Engineer: The target is the flagellar protein FlgN from Betaproteobacteria, with this sequence: MEHANPSQAAPLRDLLQAEYHALCQYVSLSEQENNALAESDPETIAQLANQKQFLLNELTRARSITKYELGEPISAAKLGARLESAGPGTRDLFELIIAKAREAMEINRITSRLIAHQSRRLEQRHAALSGSGLNTPASYGAHGFQQSKFGYGSIGRA

The starting design is a 90-residue minibinder: MSSSEELEELIEEAYEELEEILEDAEDEDEFYRRLFKLLKKIKKKYKKFIKDYHDDHDDDDDSAAIIKKAFYIFVNFVYVAPIVAFPFLV

Structure prediction before any mutation:
């Protein structure tokens, strides 16, 4: 088995590539969601929220695998050495992940503001959520998340 | 203040504190210590918001929509904050 098992250190770069691509998808979905919120497109918002939840679950799993591969907890010096030993471009990839993660945080903050702000407009108008309401910010409808494990089990255990 | 305004304040407070931790922490141990404190604080405030809102409102369509939006916002924060924290190791 030793000959048939190439270095397991190569998985670190592959794990980081997967994280980077998932972060890029998260940002793209969040931008689409913000546009749909601005245009009051409730069906699109619901679809994007489901896609984002799936992607967040994948990111959480990828992060856990990466932390295990790195030997958590890891010092900055040891991390630097591992990135250098993982081959050319791996440190650059990690820096891209940092930048993209910061972008994801900022866009998530904007999305949260949009949702909360439009929820206040809904309260003021006393409009019923029907899934076809054009001004409903999150178009989850009162019913969109009722069947979802998303807001229920995994948050409570973080 | 309305329930939506309370939710907006909770959101802004959470992200402002996360930004401060990202800018101010000098090493990984300080960063994670402050991050876990923040996550506990936000979880506690979120639970209080849901309880207070439920006590003050009957289960109508507007109340259910507000609660579901609060769940979505909370979940986004709880999942995203640890993801952005990982790159801070370098």
């Amino acid at each position: 088995m030793e000959h048939a098992n190439p270095s397991q250190a190569a998985p670190l770069r592959d794990l980081l590539q997967a994280e980077y691509h998932a972060l890029c998808q998260y940002v793209s979905l969040s931008e689409q969601e913000n546009n749909a919120l601005a245009e009051s497109d409730p069906e699109t918002i619901a679809q994007l929220a489901n896609q984002k939840q799936f992607l967040l679950n994948e990111l959480t799993r990828a992060r856990s695998i990466t932390k295990y591969e790195l030997g958590e907890p890891i010092s900055a010096a040891k991390l630097g050495a591992r990135l250098e030993s993982a081959g050319p471009g791996t440190r650059d990839l990690f820096e891209l992940i940092i930048a993209k993660a910061r972008e994801a945080m900022e866009i998530n903050r904007i999305t949260s503001r949009l949702i909360a702000h439009q929820s206040r407009r809904l309260e003021q108008r006393h409009a019923a959520l029907s899934g076809s309401g054009l001004n409903t910010p999150a178009s989850y409808g009162a019913h969109g998340f009722q069947q979802s494990k998303f807001g229920y089990g995994s948050i409570g255990r973080a | 203040m309305s329930s939506s305004e309370e939710l907006e304040e909770l959101i802004e407070e959470a992200y402002e504190e996360l930004e401060e931790i990202l800018e101010d922490a000098e090493d990984e141990d300080e960063f994670y210590r402050r991050l876990f404190k923040l996550l506990k604080k936000i979880k506690k405030k979120y639970k209080k918001f849901i309880k207070d809102y439920h006590d003050d409102h009957d289960d109508d369509d507007d109340s259910a929509a507000i609660i579901k939006k609060a769940f979505y916002i909370f979940v986004n924060f709880v999942y995203v904050a640890p993801i952005v924290a990982f790159p801070f190791l370098v």

How does it sit on the target?

Analyst: It is modelled with three helices, but it has no reliable placement on FlgN. Every structure and every effect on binding we discuss is a computed prediction, with no measurement behind it.

Engineer: Each round is compared with the best design so far, the baseline, and replacements are always in the binder. What does I11K/V75I do?

Analyst: It ranks worse and is dropped. Position 11 in helix 1 trades a hydrophobic side chain for a positive one, while position 75 in helix 3 grows slightly. Neither design has a dependable pose, so contacts cannot explain the decline.

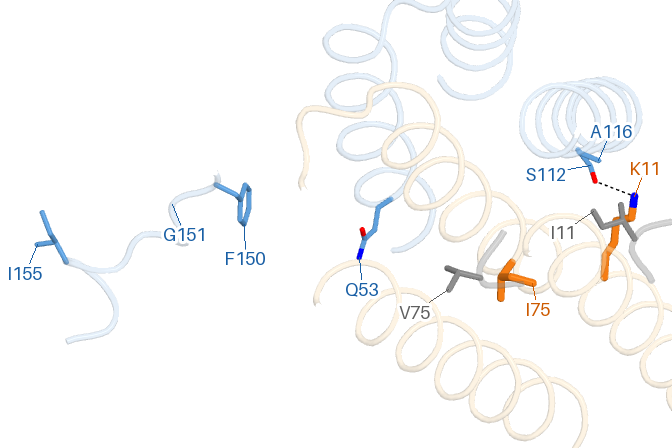
I11K/V75I is shown with target Q53, S112 and A116, with old side chains gray, new ones orange and target residues blue. Here and below, any dashes link polar atoms that lie close in one sampled model; only those that persist from model to model count as bonds in the text.

Engineer: What about A65F, in helix 3?

Analyst: The ranking is about the same, so A65 stays. An aromatic ring offers much more surface to bury than a methyl group, but the binder still finds no settled site.

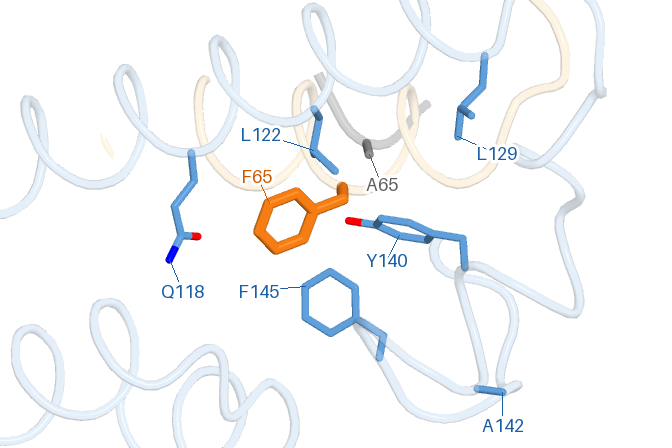
A65F is shown with target residues including Q118, L122 and L129.

Engineer: And E16S, in helix 1?

Analyst: Predicted affinity is essentially unchanged, and the baseline stands. Serine shortens the side chain and removes its negative charge, leaving the placement as uncertain as before.

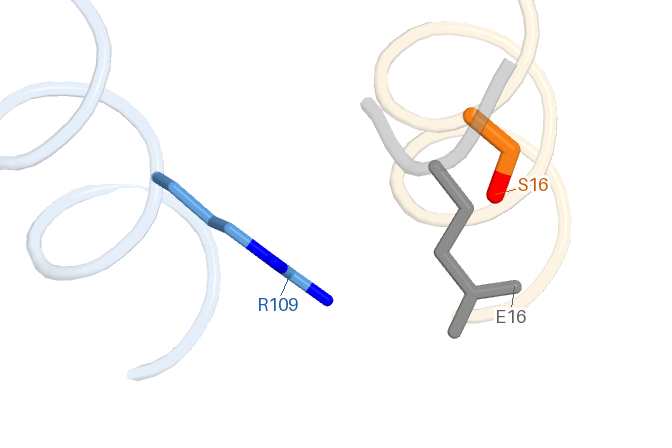
E16S appears with target R109.

Engineer: How does Y15K/E16D fare?

Analyst: The calculation disfavors it, so it is set aside. In helix 1, an aromatic ring gives way to a flexible positive side chain, and the neighboring acid shortens by one carbon. Without a trustworthy pose, I cannot trace the loss to either replacement.

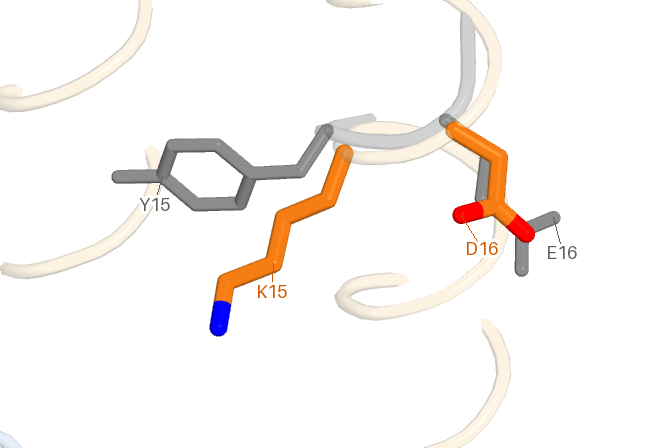
Y15K/E16D is shown with the old binder laid onto the new pose and no target residue close enough to draw.

Engineer: What happens with V90L?

Analyst: It ranks level with the baseline and is not kept. The binder's last residue, in a loop, becomes a somewhat larger hydrophobe, and no clear interface emerges.

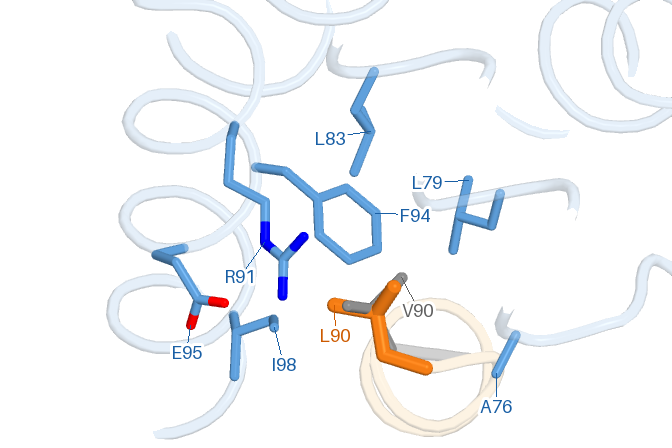
V90L is drawn with target residues including L79, F94 and I98.

Engineer: And K43M/V90P?

Analyst: The calculation has no real preference, so the baseline holds. Methionine removes a positive charge from helix 2 and proline restricts the backbone at the tail, but the docking remains unresolved.

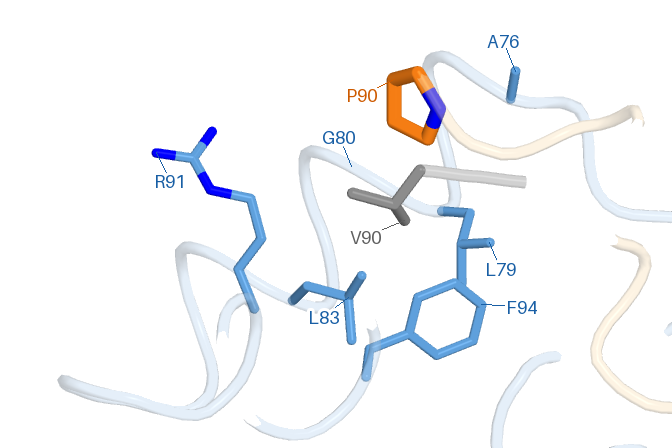
V90P is drawn with target residues including L79, L83 and F94.

Engineer: What comes of Y15L/E19K, both in helix 1?

Analyst: The pair is predicted to impair binding and is discarded. Position 15 loses its ring and hydroxyl, and position 19 reverses charge. Removing binder Y15 has now twice accompanied a worse ranking, which suggests the tyrosine is useful, though neither round isolates it or yields reliable contacts.

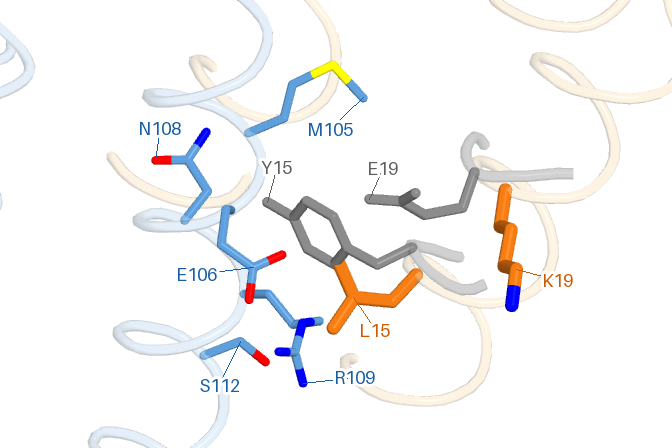
Y15L/E19K appears with target M105, E106, N108, R109 and S112.

Engineer: How about Y79F/V90A?

Analyst: It performs about like the baseline in silico and is not adopted. Position 79 in helix 3 loses its hydroxyl and the terminal side chain shrinks, again without a definite pose. Leucine, proline and alanine at position 90 all occur in neutral rounds.

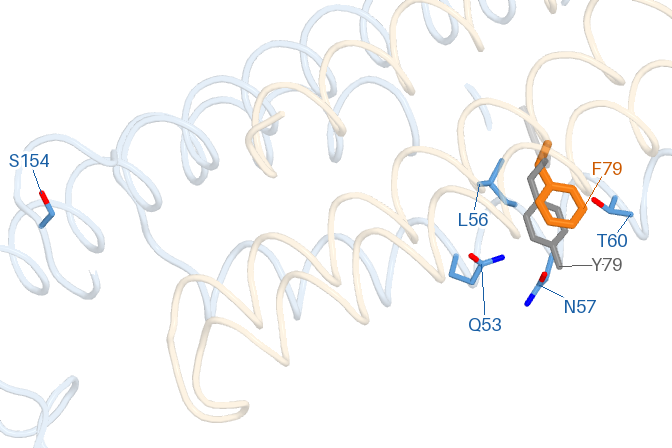
Y79F is shown with target residues including Q53, L56 and N57.

Engineer: What does I11E/V78L do?

Analyst: Predicted affinity decreases, so the starting design remains the baseline. Helix 1 gains an acid and helix 3 a larger hydrophobe. A charge of either sign at binder position 11 accompanies a decline, hinting that it prefers an uncharged residue. The partner replacements and uncertain poses keep that tentative.

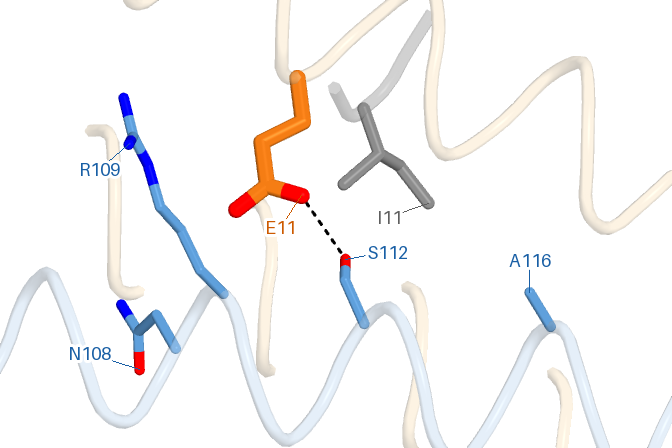
I11E is shown with target N108, R109, S112 and A116.

Engineer: What is the effect of F71M, in helix 3?

Analyst: It ranks about the same, so F71 stays. Methionine keeps the position hydrophobic but replaces a rigid ring with a flexible chain. The placement is uncertain with either side chain, leaving no contacts to compare.

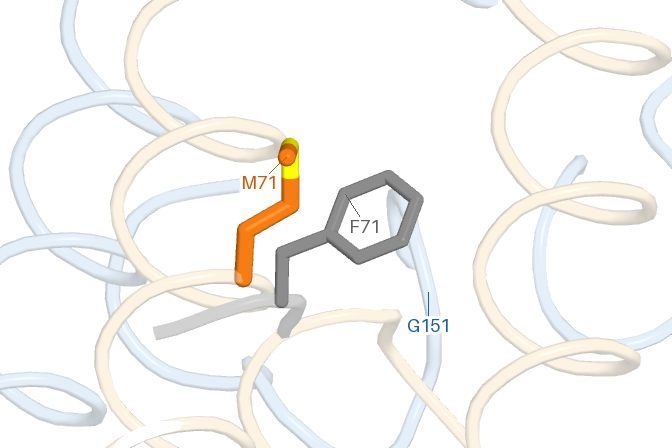
F71M is drawn with target G151.

Engineer: And E5P/E16D, in helix 1?

Analyst: That ranks far better and becomes the baseline. The binder now has a well-defined position against the target's helices. Binder D16 forms a salt bridge with target R109, while P5 makes no lasting target contact.

The shorter acid may suit the reach to that arginine, and proline may help define the start of helix 1. Neither can take sole credit, particularly since E16D also appears in a worse design, alongside Y15K.

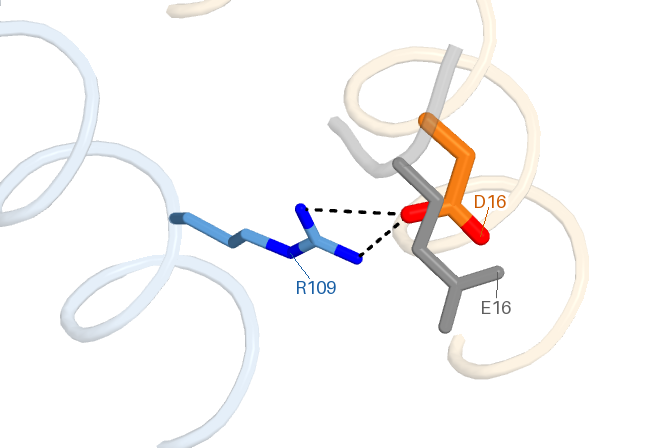
E16D is shown with target R109.

Engineer: What about Y79Q, in helix 3?

Analyst: It outperforms the baseline in silico and is carried forward. The tyrosine rests against target L56. Glutamine keeps that contact and adds a hydrogen bond to target Y26, so a slim polar side chain plausibly suits a surface that mixes hydrocarbon with a hydroxyl.

Elsewhere, binder K69 comes to lie against target S119, and binder N76 gains hydrogen bonds to target S112 and the backbone of N108. Binder I83 loses its contact with target L59.

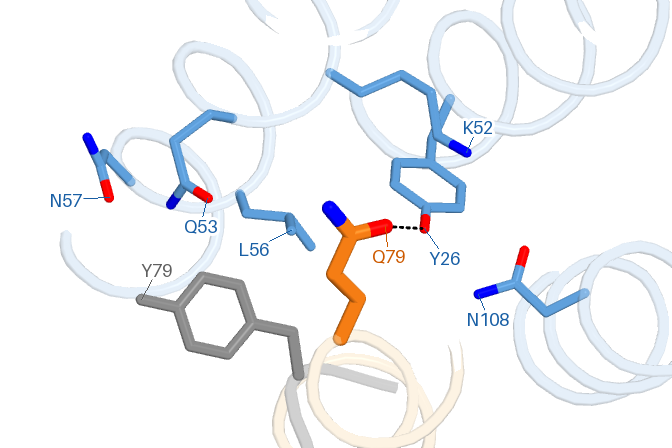
Y79Q is shown with target residues including Y26, Q53 and L56.

Engineer: How does L18V/N76Q/V80L/F86I fare?

Analyst: Predicted affinity increases, making this the new baseline, and the pose shifts. In helix 3, binder N76 bonds to target N108 and S112, whereas the longer Q76 bonds to target Y26 and lies against Y26 and L56. Binder V80 contacts target M105 and N108, whereas the larger L80 spans Y26, A104 and M105.

The other replacements give up packing. In helix 1, V18 lacks the contact L18 has with target M105. In helix 3, F86 covers target L16, E19, R63, F94 and I97, but I86 only grazes R63.

Meanwhile, binder L7 meets target A116, and binder Y15 trades packing against target M105 for hydrogen bonds to S112 and the N108 backbone. Binder S3 and S4 lose bonds to target E123 and A116, respectively. A better fit around target Y26 may outweigh the losses, but no replacement is isolated.

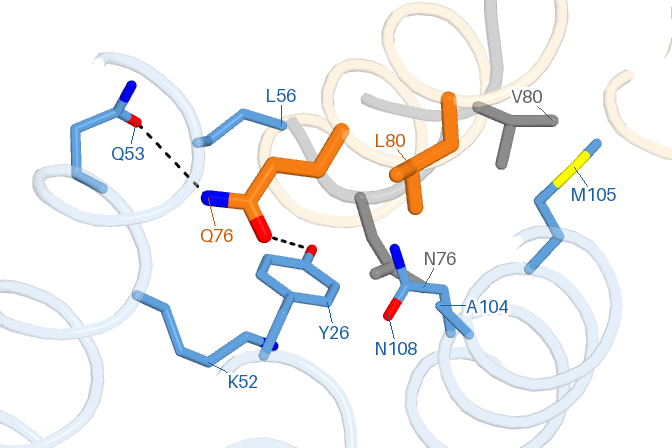
N76Q/V80L is shown with target residues including Y26, L56, A104 and M105, with the old binder laid onto the new pose.

Engineer: What happens with I11Q/H57P/D60N/Y72Q?

Analyst: It ranks about the same and is not kept, though the pose moves. Binder Q11 preserves the isoleucine's packing against target S112 and adds a bond to its backbone. In helix 3, Q72 loses the tyrosine's hydrogen bond and packing with target Q53, and merely brushes A49. Position 57 in helix 2 swaps a glancing contact with target E123 for one with R157, and loop position 60 stays at the fringe of target H126.

Binder I66 gains target S119, but binder L7 leaves target A116, and Y15 loses its hold on target N108. The gains and losses may cancel.

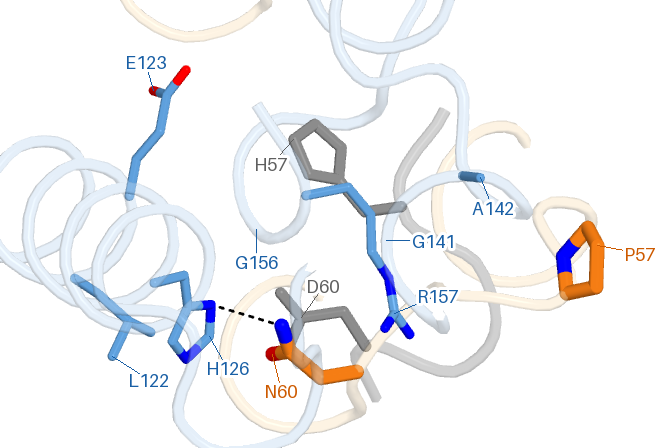
H57P/D60N appears with target residues including E123, H126 and R157.

Engineer: And S4A/I11Q, in helix 1?

Analyst: Predicted binding hardly changes, so the baseline stays. Binder S4 hydrogen-bonds to the target backbone at S119 and R120. Alanine lacks that hydroxyl but still rests on R120, and the binder backbone at positions 3 and 4 now bonds to target E123, perhaps compensating. Binder Q11 again bonds to the backbone of target S112, while Y15 again loses target N108. An extra hydrogen bond need not bring a net gain.

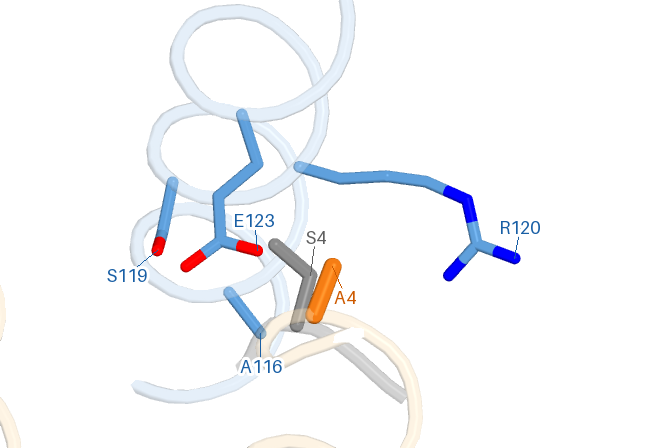
S4A is drawn with target A116, S119, R120 and E123.

Engineer: What does H57P/D62G/I73Q/P82G do?

Analyst: The calculation rates it about equal, and it is not carried forward. In helix 3, I73 lies against target N108 and T111. Q73 keeps those, extends to S112 and I115, and hydrogen-bonds to K52 and N108. Binder P57 has no persistent contact, while G62 and G82 only skim target L122 and R63, respectively.

Binder E12 and I66 gain contacts with target R109 and Q118, but Y72 loses its bond to target Q53, and V84 its packing against target I98. Those losses, the cost of burying an amide, or glycine's tendency to loosen helices could offset the gains.

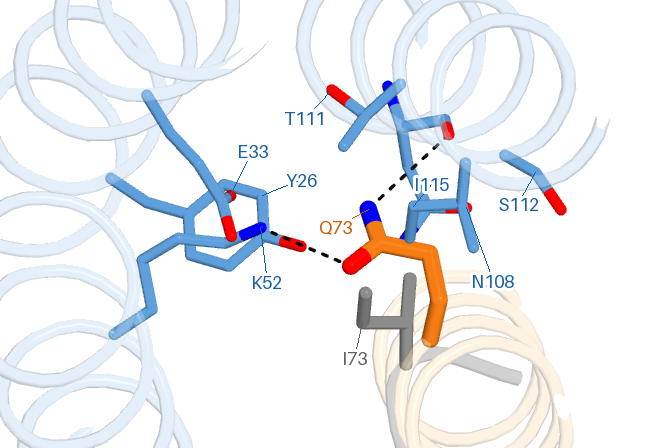
I73Q is shown with target residues including K52, N108, T111 and I115.

Engineer: How about V84A, in helix 3?

Analyst: It ranks far worse, and valine stays. V84 nestles among target I98, A101, R102 and M105, whereas alanine reaches only R102. The pose also shifts, bringing binder E28 near the like charge of target E72. This replacement stands alone, so the loss belongs to it, probably because a methyl group cannot fill that largely hydrophobic patch.

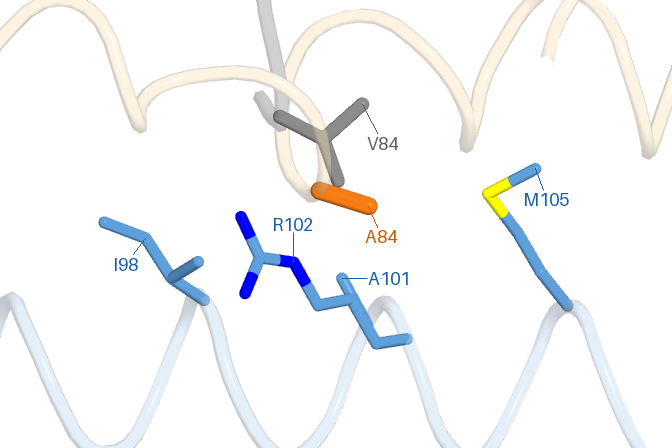
V84A appears with target I98, A101, R102 and M105.

Engineer: Which design is best overall?

Analyst: The one carrying E5P/E16D/L18V/N76Q/Y79Q/V80L/F86I. It ranks far better than the start and has a confidently predicted interface. Its sequence is: MSSSPELEELIEEAYDEVEEILEDAEDEDEFYRRLFKLLKKIKKKYKKFIKDYHDDHDDDDDSAAIIKKAFYIFVQFVQLAPIVAIPFLV

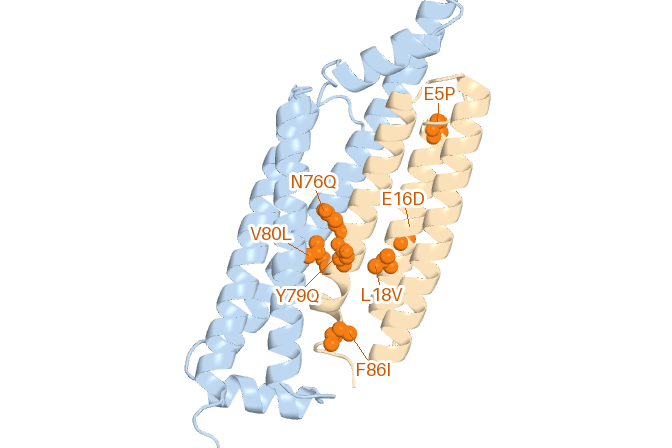
The whole final complex shows the target in pale blue and the binder in pale orange, with side chains that differ from the start as orange spheres.

Engineer: So what does this target want from a binder?

Analyst: The predictions favor a hydrophobic face on helix 3, with binder F77, L80, I83 and V84 covering the target surface around L59, I98, A101 and M105. The clearest evidence is at position 84, where valine's branched bulk is strongly preferred to alanine. Beside that face, glutamines at binder positions 76 and 79 suit target Y26 and L56, with Q76 holding the hydrogen bond in the final pose. Binder Y72 engages target Q53, and K69 pairs with target E33.

On helix 1, the favored design presents acids to arginines: binder E12 to target R109 and R113, D16 to R109, and E19 to R102. Binder Y15 supplies packing and hydrogen bonding around target N108 and S112. These roles rest mostly on modelled contacts and combined replacements.

The predictions argue against shrinking binder V84 and, more tentatively, against charging position 11 or removing Y15. They show no advantage in adding polar contacts when existing ones are lost in exchange.